# An antibody Fv against NAD(P)H-dependent oxidoreductase subunit E

This site on bacterial NAD(P)H-dependent oxidoreductase subunit E set acidic side chains beside basic and hydrophobic ones. A binder had to cover the nonpolar surface while compensating charged groups for the water it displaced.

Target sequence: MHQMKNLEEFSIVPKGRHLIKVCLGTACYVRGSKNILKRLTDDFDLEPGQTTPDRRFSLETVRCLGACGLAPAVVVDADTHGGVRPNKLGDILAKYE

Starting Fv: VH: EVKLVESGGGLVQPGGSLKLSCAASGIDLSEYHMSWVRQTPEKRLEWVAYISYDGSEKYYPDTVKGRFTISRDNAKNSLYLQMSSLRSEDTAMYYCARTIMFYGGYGALKVWGAGTTVTVSS VL: DIQMTQSPSSLSASLGGKVTITCKASQDIKKYLAWYQHKPGKGPRLLIQYNNALKPDIPSRFTGSGSGRDYSFSISNLEPEDIAIYYCLQTSIPYTFGGGTQLEIK

Backbone model:
């Protein structure tokens, strides 16, 4: 009956209008990215690979390639936000309609 | 397990004062905005105070402004509500709850305690 | 302050059935609305935030919808543990709750 197709290629999960990337490099994760991800899940109902119900944001995780001087870093679209505290996520994300 | 435990309720006469406490375990309150909410005998829920994670912002509805003061002691992982000039309509079950930070400060309240009862009566 | 008018104040429904509760805001609240379940002896439980975003561990038989000033909350496939008071909350400061709906199951 079926030839196995990559189901991720045929996902119907809508992508958000904006993309949030959170660095998972070891230093970033231990020092703050873990708390950023937890806050996105707890307060914004957004886990990696998911999209907010209003389709405003999607969330991905990325590897940090060594330059962690801005940790924890959150990238929204093409904008890099460094030194992000969880309590400031609402202010940052409010800028992206 | 995350747990919030309210205490300090009791019977007090009109015009009196009472200080409520909320002790947290399994959660670091210094990370979170907090609120107090009360449930009246008529089963209405009323928000009565908000405090930001670092204590720099505090908000109250007009019904309690000037009479209630919210505070926190992050070193003790505790939240407080100082109530003064109490009235019979302040009789309620008082809950502490975590205030979600959302876009522009708009967020729900989660992780509620089981409450402490305040009765204001002669 | 934004007033929230919740209807009905009480409901009675059969196990396995469906109920709907409404909240009307005095002004456009732009989907900044949450739904709570409250049982005796416990604090309120957040079910839904931002109109229709189910919190983790909340079954999909709980749903929220609406926009502008008019919002609805439904429970399908009613179970005995759904007996509670339900509240809406508009989620801007100053926070205001709807008057509550007592659900009975018969």
């Amino acid at each position: 009956m079926h030839q196995m197709k990559n189901l991720e290629e045929f996902s119907i999960v809508p992508k958000g209008r904006h993309l949030i990337k959170v660095c998972l490099g070891t230093a970033c994760y231990v020092r703050g990215s873990k708390n950023i991800l937890k806050r996105l899940t707890d307060d914004f109902d957004l886990e990696p690979g998911q999209t907010t119900p209003d389709r405003r944001f999607s969330l991905e995780t990325v590897r940090c390639l060594g330059a962690c001087g801005l940790a924890p870093a959150v990238v929204v679209d093409a904008d890099t936000h460094g030194g992000v505290r969880p309590n400031k996520l609402g202010d940052i994300l409010a800028k992206y309609e | 397990e995350v747990k919030l435990v309210e205490s300090g309720g009791g019977l007090v006469q009109p015009g009196g004062s009472l200080k409520l406490s909320c002790a947290a375990s399994g959660i670091d309150l210094s990370e979170y905005h907090m609120s107090w909410v009360r449930q009246t005998p008529e089963k209405r829920l009323e928000w009565v105070a908000y405090i930001s994670y670092d204590g720099s912002e505090k908000y109250y509805p007009d019904t309690v402004k000037g009479r209630f003061t919210i505070s926190r002691d992050n070193a003790k992982n505790s939240l407080y509500l100082q109530m003064s000039s109490l009235r019979s309509e302040d009789t309620a079950m008082y809950y502490c709850a975590r205030t979600i930070m959302f876009y522009g400060g708009y967020g729900a309240l989660k992780v509620w305690g089981a409450g402490t009862t305040v009765t204001v009566s002669s | 302050d934004i007033q929230m008018t919740q209807s009905p104040s009480s409901l009675s429904a059969s196990l396995g059935g469906k109920v709907t509760i409404t909240c009307k805001a005095s002004q456009d609240i732009k989907k900044y609305l949450a739904w709570y379940q409250h049982k005796p002896g416990k604090g309120p439980r957040l079910l839904i935030q931002y109109n229709n975003a189910l919190k983790p561990d909340i079954p999909s038989r709980f749903t929220g919808s609406g926009s502008g000033r008019d919002y609805s909350f439904s429970i399908s496939n009613l179970e005995p543990e759904d007996i509670a008071i339900y509240y809406c909350l508009q989620t801007s400061i100053p926070y205001t709750f709807g008057g509550g709906t007592q659900l009975e199951i018969k």

All structures and outcomes here were computed, and none came from an assay. HC and LC mark the binder's heavy and light chains, each numbered sequentially; residues without a prefix belong to the target.

## HC isoleucine 100 to tryptophan and LC proline 56 to lysine

HC Ile100, in CDR-H3, rested against Asp43, while LC Pro56, in CDR-L2, grazed Asp45. The double mutant was predicted to fall far short of the starting design, which remained the running best. No reliable pose emerged. Tryptophan may have been too bulky, but neither swap was tested alone.

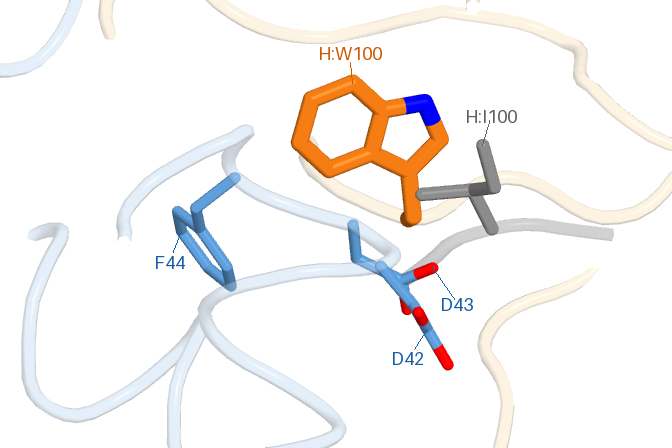
HC isoleucine 100 (gray) to tryptophan (orange), with the target's Asp42, Asp43 and Phe44 in blue. Throughout, dashed lines are the polar contacts of just the one model drawn; a bond that most other predictions lack is treated as absent in the text.

## HC methionine 101 to glutamine

HC Met101 brushed Asp43, Phe44, Asn87 and Gly90. The glutamine mutant was a stronger predicted binder and became the running best. It hydrogen-bonded to Asn87 and, through its backbone, to Asp43. An amide probably suited these polar surroundings better than a thioether.

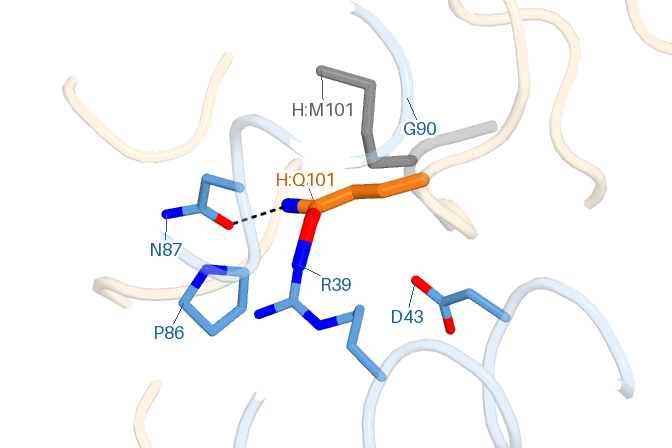
HC methionine 101 to glutamine, with Arg39, Asp43, Pro86, Asn87 and Gly90.

## LC asparagine 52 to threonine

LC Asn52, in CDR-L2, only skimmed Pro53. With threonine, modelled binding resembled that of the running best, and the swap was dropped. Threonine made no lasting contact, suggesting that asparagine had contributed little.

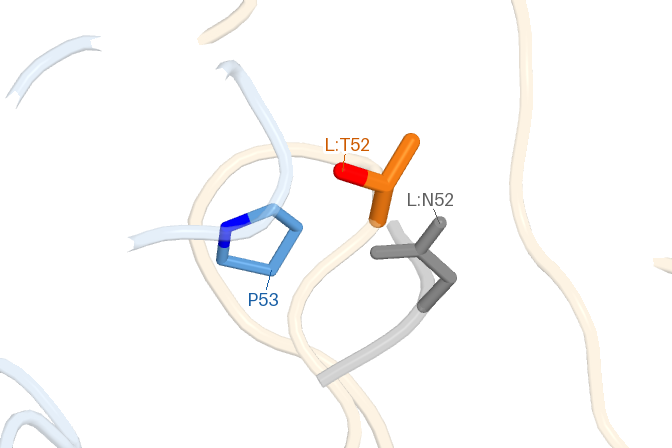
LC asparagine 52 to threonine, with Pro53.

## HC phenylalanine 102 to serine and LC lysine 55 to arginine

HC Phe102 lay against Phe44, and LC Lys55 formed a salt bridge with Asp45. Together the swaps weakened predicted binding and were discarded. Serine only grazed Phe44 and Gly90, while arginine exchanged the salt bridge for a hydrogen bond to the Asp42 backbone, a bond HC Lys110 lost. Either swap could have been responsible.

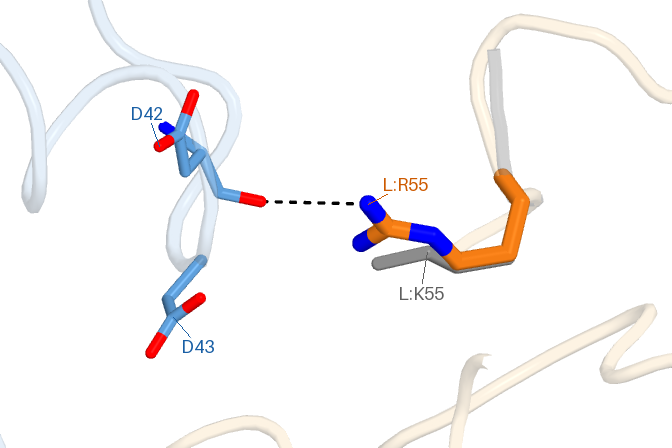
LC lysine 55 to arginine, with Asp42 and Asp43, the old binder laid onto the new pose.

## LC alanine 53 to serine

LC Ala53 lightly touched Asp45 and Pro53. The serine mutant outperformed the running best in predicted binding and replaced it. Its new hydrogen bond to Asp45 apparently outweighed two contacts lost elsewhere, including the HC Gln101 backbone bond to Asp43.

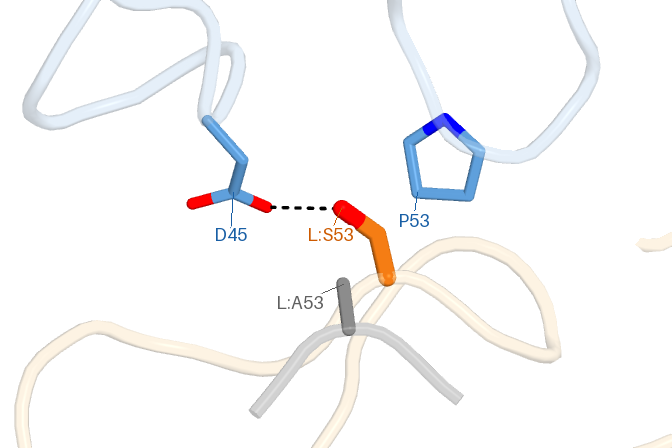
LC alanine 53 to serine, with Asp45 and Pro53.

## LC lysine 31 to isoleucine

LC Lys31, in CDR-L1, had no consistent target contact. The isoleucine mutant was essentially no different in computed binding and was set aside. Isoleucine met Pro53 and Asp54, and LC Tyr32 bonded to Asp54, but these additions brought no evident benefit.

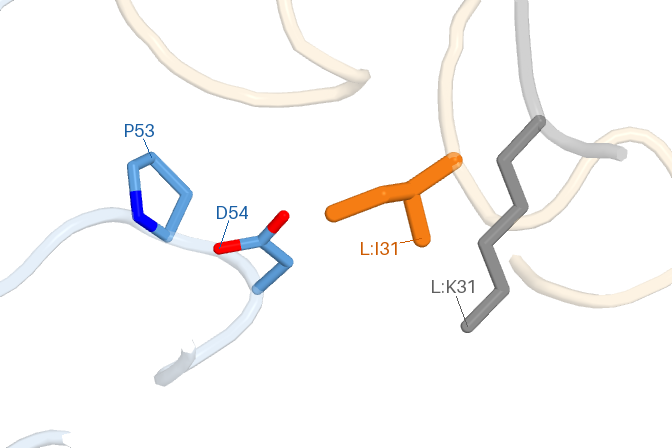
LC lysine 31 to isoleucine, with Pro53 and Asp54.

## HC tyrosine 103 to proline

HC Tyr103 nestled among Phe44, Arg56, Phe57 and Leu93. With proline, the Fv was predicted to bind far more loosely, so tyrosine stayed. Proline touched Ala94 and made a backbone hydrogen bond to Arg56, but the pose shifted and bonds to Asn87 and Asp45 disappeared. Its small ring probably could not fill the largely hydrophobic patch.

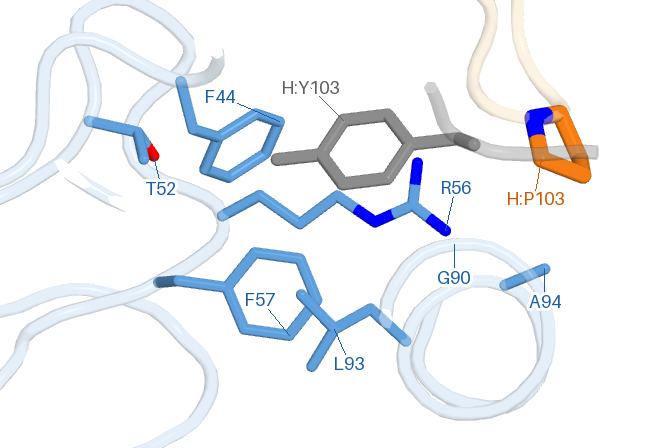
HC tyrosine 103 to proline, with Phe44, Arg56, Phe57, Leu93 and Ala94.

## HC isoleucine 100 to alanine and HC phenylalanine 102 to serine

Both original residues contacted Asp43, and HC Phe102 also met Phe44. These swaps strengthened predicted binding, and both entered the running best. Alanine still reached Asp43, while serine skimmed Phe44 and Gly90. HC Tyr32 and HC Arg98 gained hydrogen bonds to Asp42, although LC Ser53 and LC Lys55 lost bonds. Reduced bulk may have let the heavy chain settle closer, though neither swap could be credited alone.

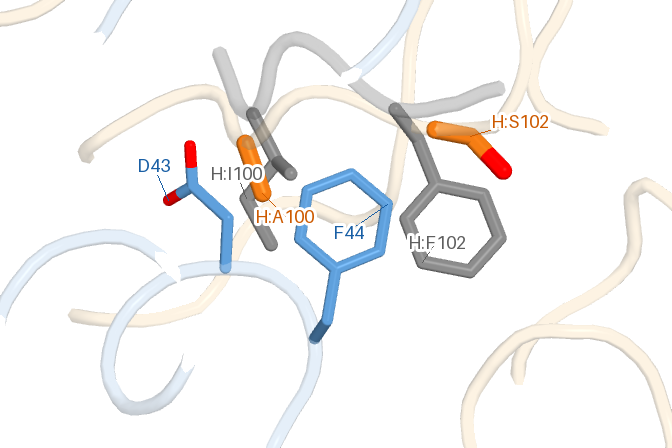
HC isoleucine 100 to alanine and phenylalanine 102 to serine, with Asp43 and Phe44.

## LC serine 53 to glutamate

LC Ser53 now only brushed Pro53. The glutamate mutant greatly underperformed the running best in modelled binding and was rejected. Its carboxylate sat near Asp54, making repulsion a likely cause, and LC Gln49 lost its bond to the Asp43 backbone.

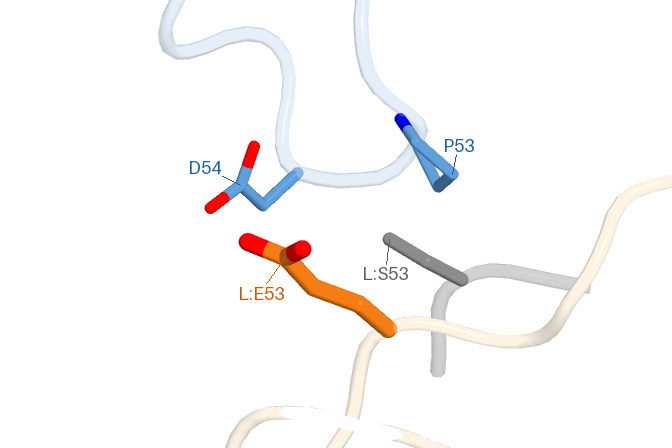
LC serine 53 to glutamate, with Pro53 and Asp54.

## LC asparagine 52 to arginine

LC Asn52 still made glancing contact with Pro53. The arginine mutant was a weaker predicted binder and was not kept. Arginine leaned on Pro53 without forming a salt bridge, while LC Gln49 lost its bonds to Asp43 and Asp45. Unlike compact threonine, the long side chain may have disturbed its neighbors.

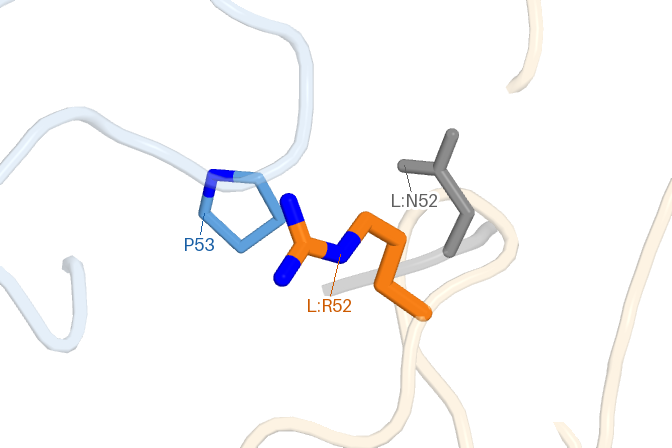
LC asparagine 52 to arginine, with Pro53.

## HC tyrosine 32 to phenylalanine

HC Tyr32, in CDR-H1, lay against Arg39 and hydrogen-bonded to Asp42. Without its hydroxyl, the Fv was predicted to bind much more loosely, so tyrosine was retained. The ring still met Arg39, but both this position and HC Arg98 lost hold of Asp42, and HC Gln101 lost a bond to Asp43. The hydroxyl appeared to support a wider network.

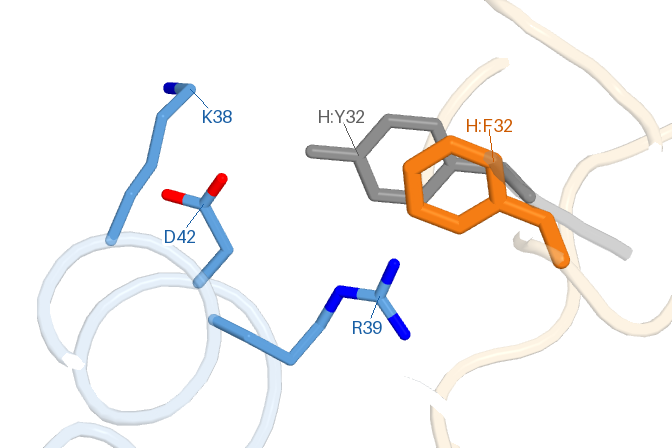
HC tyrosine 32 to phenylalanine, with Lys38, Arg39 and Asp42.

## HC tyrosine 103 to proline in the newer background

HC Tyr103 now touched Ala94 as well as Phe44, Arg56, Phe57 and Leu93. The swap weakened predicted binding and was again discarded. Proline reached Phe44, Arg56 and Leu93 but missed Phe57 and Ala94, consistent with incomplete coverage of the patch.

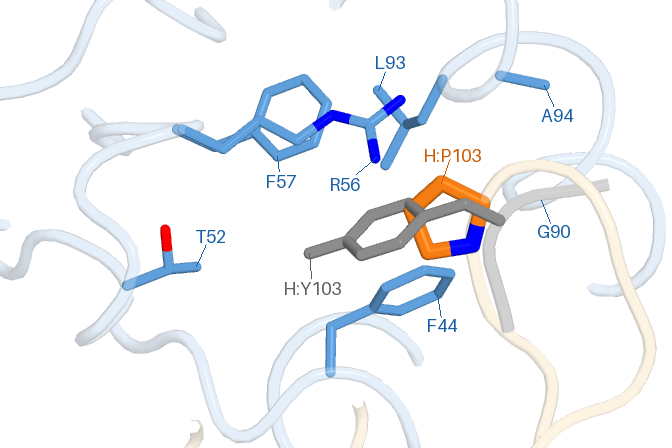
HC tyrosine 103 to proline, with Phe44, Arg56, Phe57, Leu93 and Ala94.

## HC alanine 100 to leucine

HC Ala100 sat against Asp43. The leucine mutant fell below the running best in computed binding, so alanine stayed. Leucine kept that contact and LC Ser53 regained its bond to Asp45, but HC Tyr32 and HC Arg98 released Asp42. This suggested that a small residue here made room for those bonds.

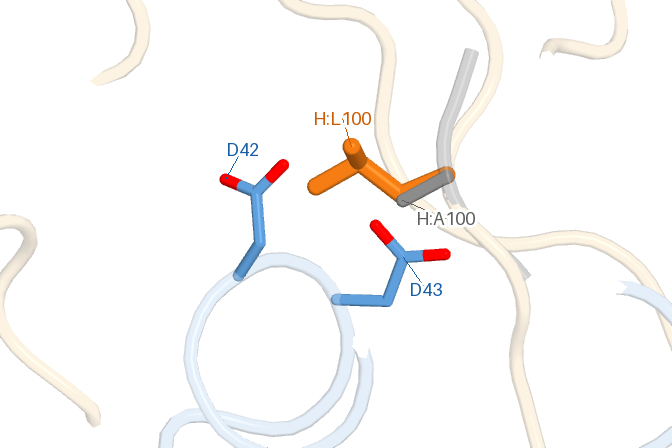
HC alanine 100 to leucine, with Asp42 and Asp43.

## HC tyrosine 103 to serine

HC Tyr103 spanned Phe44, Arg56, Phe57, Leu93 and Ala94. The serine mutant was a far weaker predicted binder and was dropped. No dependable pose was found. Serine kept a hydroxyl and lacked proline's backbone constraint, so the missing aromatic ring was the likely common cause.

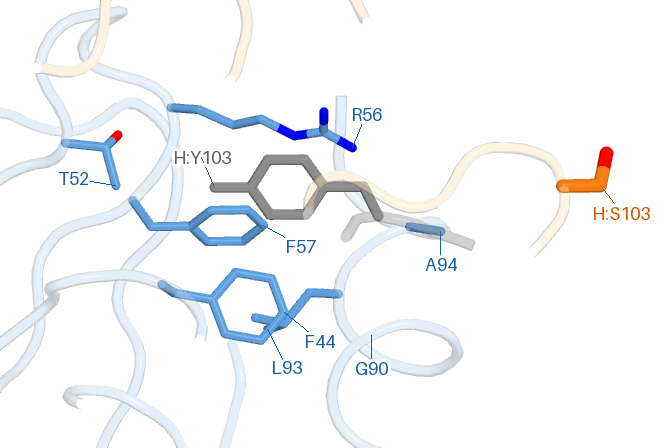
HC tyrosine 103 to serine, laid onto the earlier pose, with Phe44, Arg56, Phe57, Leu93 and Ala94.

## HC serine 102 to tyrosine

HC Ser102 grazed Phe44 and Gly90. With tyrosine, modelled binding was much looser, and serine remained. The ring pressed against Asp43 and Phe44, as phenylalanine once had, while HC Arg98 lost packing with Asp42 and HC Gln101 lost a bond to Asp43. Its bulk may have displaced more valuable contacts.

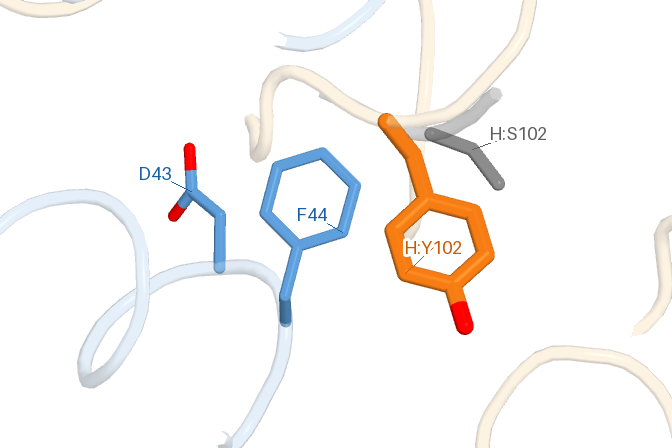
HC serine 102 to tyrosine, with Asp43 and Phe44.

## HC arginine 98 to histidine and HC serine 102 to glutamine

HC Arg98, although near the like-charged Arg39, formed a salt bridge with Asp43 and bonded to the Asp42 backbone; HC Ser102 skimmed Phe44 and Gly90. The swaps sharply weakened predicted binding and were rejected. Glutamine kept serine's light contacts, but histidine made no stable ones, and the HC Lys110 salt bridge to Asp45 vanished. Losing arginine's reach and charge was the likelier cause, though it was not isolated.

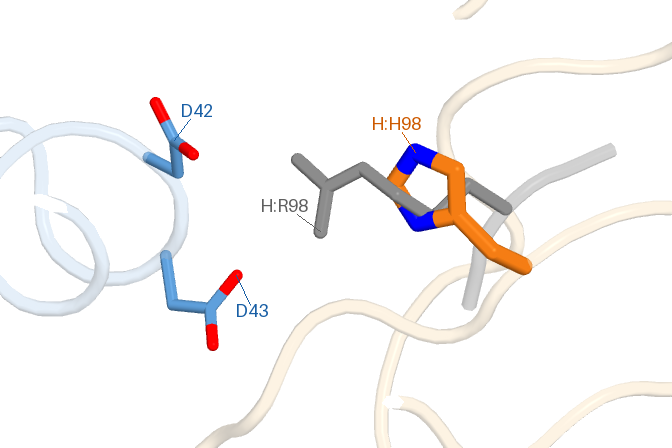
HC arginine 98 to histidine, with Asp42 and Asp43.

## What the predictions favored

The overall best combined HC Ala100, HC Gln101, HC Ser102 and LC Ser53. It was predicted to bind far better than the start, with moderate confidence in its interface.

Final Fv: VH: EVKLVESGGGLVQPGGSLKLSCAASGIDLSEYHMSWVRQTPEKRLEWVAYISYDGSEKYYPDTVKGRFTISRDNAKNSLYLQMSSLRSEDTAMYYCARTAQSYGGYGALKVWGAGTTVTVSS VL: DIQMTQSPSSLSASLGGKVTITCKASQDIKKYLAWYQHKPGKGPRLLIQYNNSLKPDIPSRFTGSGSGRDYSFSISNLEPEDIAIYYCLQTSIPYTFGGGTQLEIK

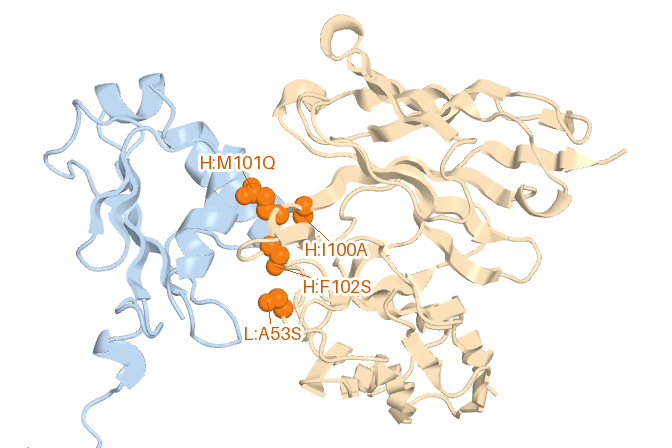
The final complex, with the target pale blue, the binder pale orange and changed side chains as orange spheres.

The predictions favored an aromatic anchor beside a polar network. HC Tyr103 covered the patch around Phe44, Phe57 and Leu93. Acidic Asp42, Asp43 and Asp45 called for donors and positive charges, supplied by HC Tyr32, HC Arg98, HC Lys110 and LC Gln49. An amide at HC 101 linked Asp43 to the backbone of Pro86, Leu89 and Gly90.

Small residues were preferred at HC 100 and HC 102, and serine at LC 53. The models argued against shrinking the anchor, removing the HC Tyr32 hydroxyl, placing a carboxylate near Asp54, or adding bulk, including arginine at LC 52, that gained packing at the expense of hydrogen bonds.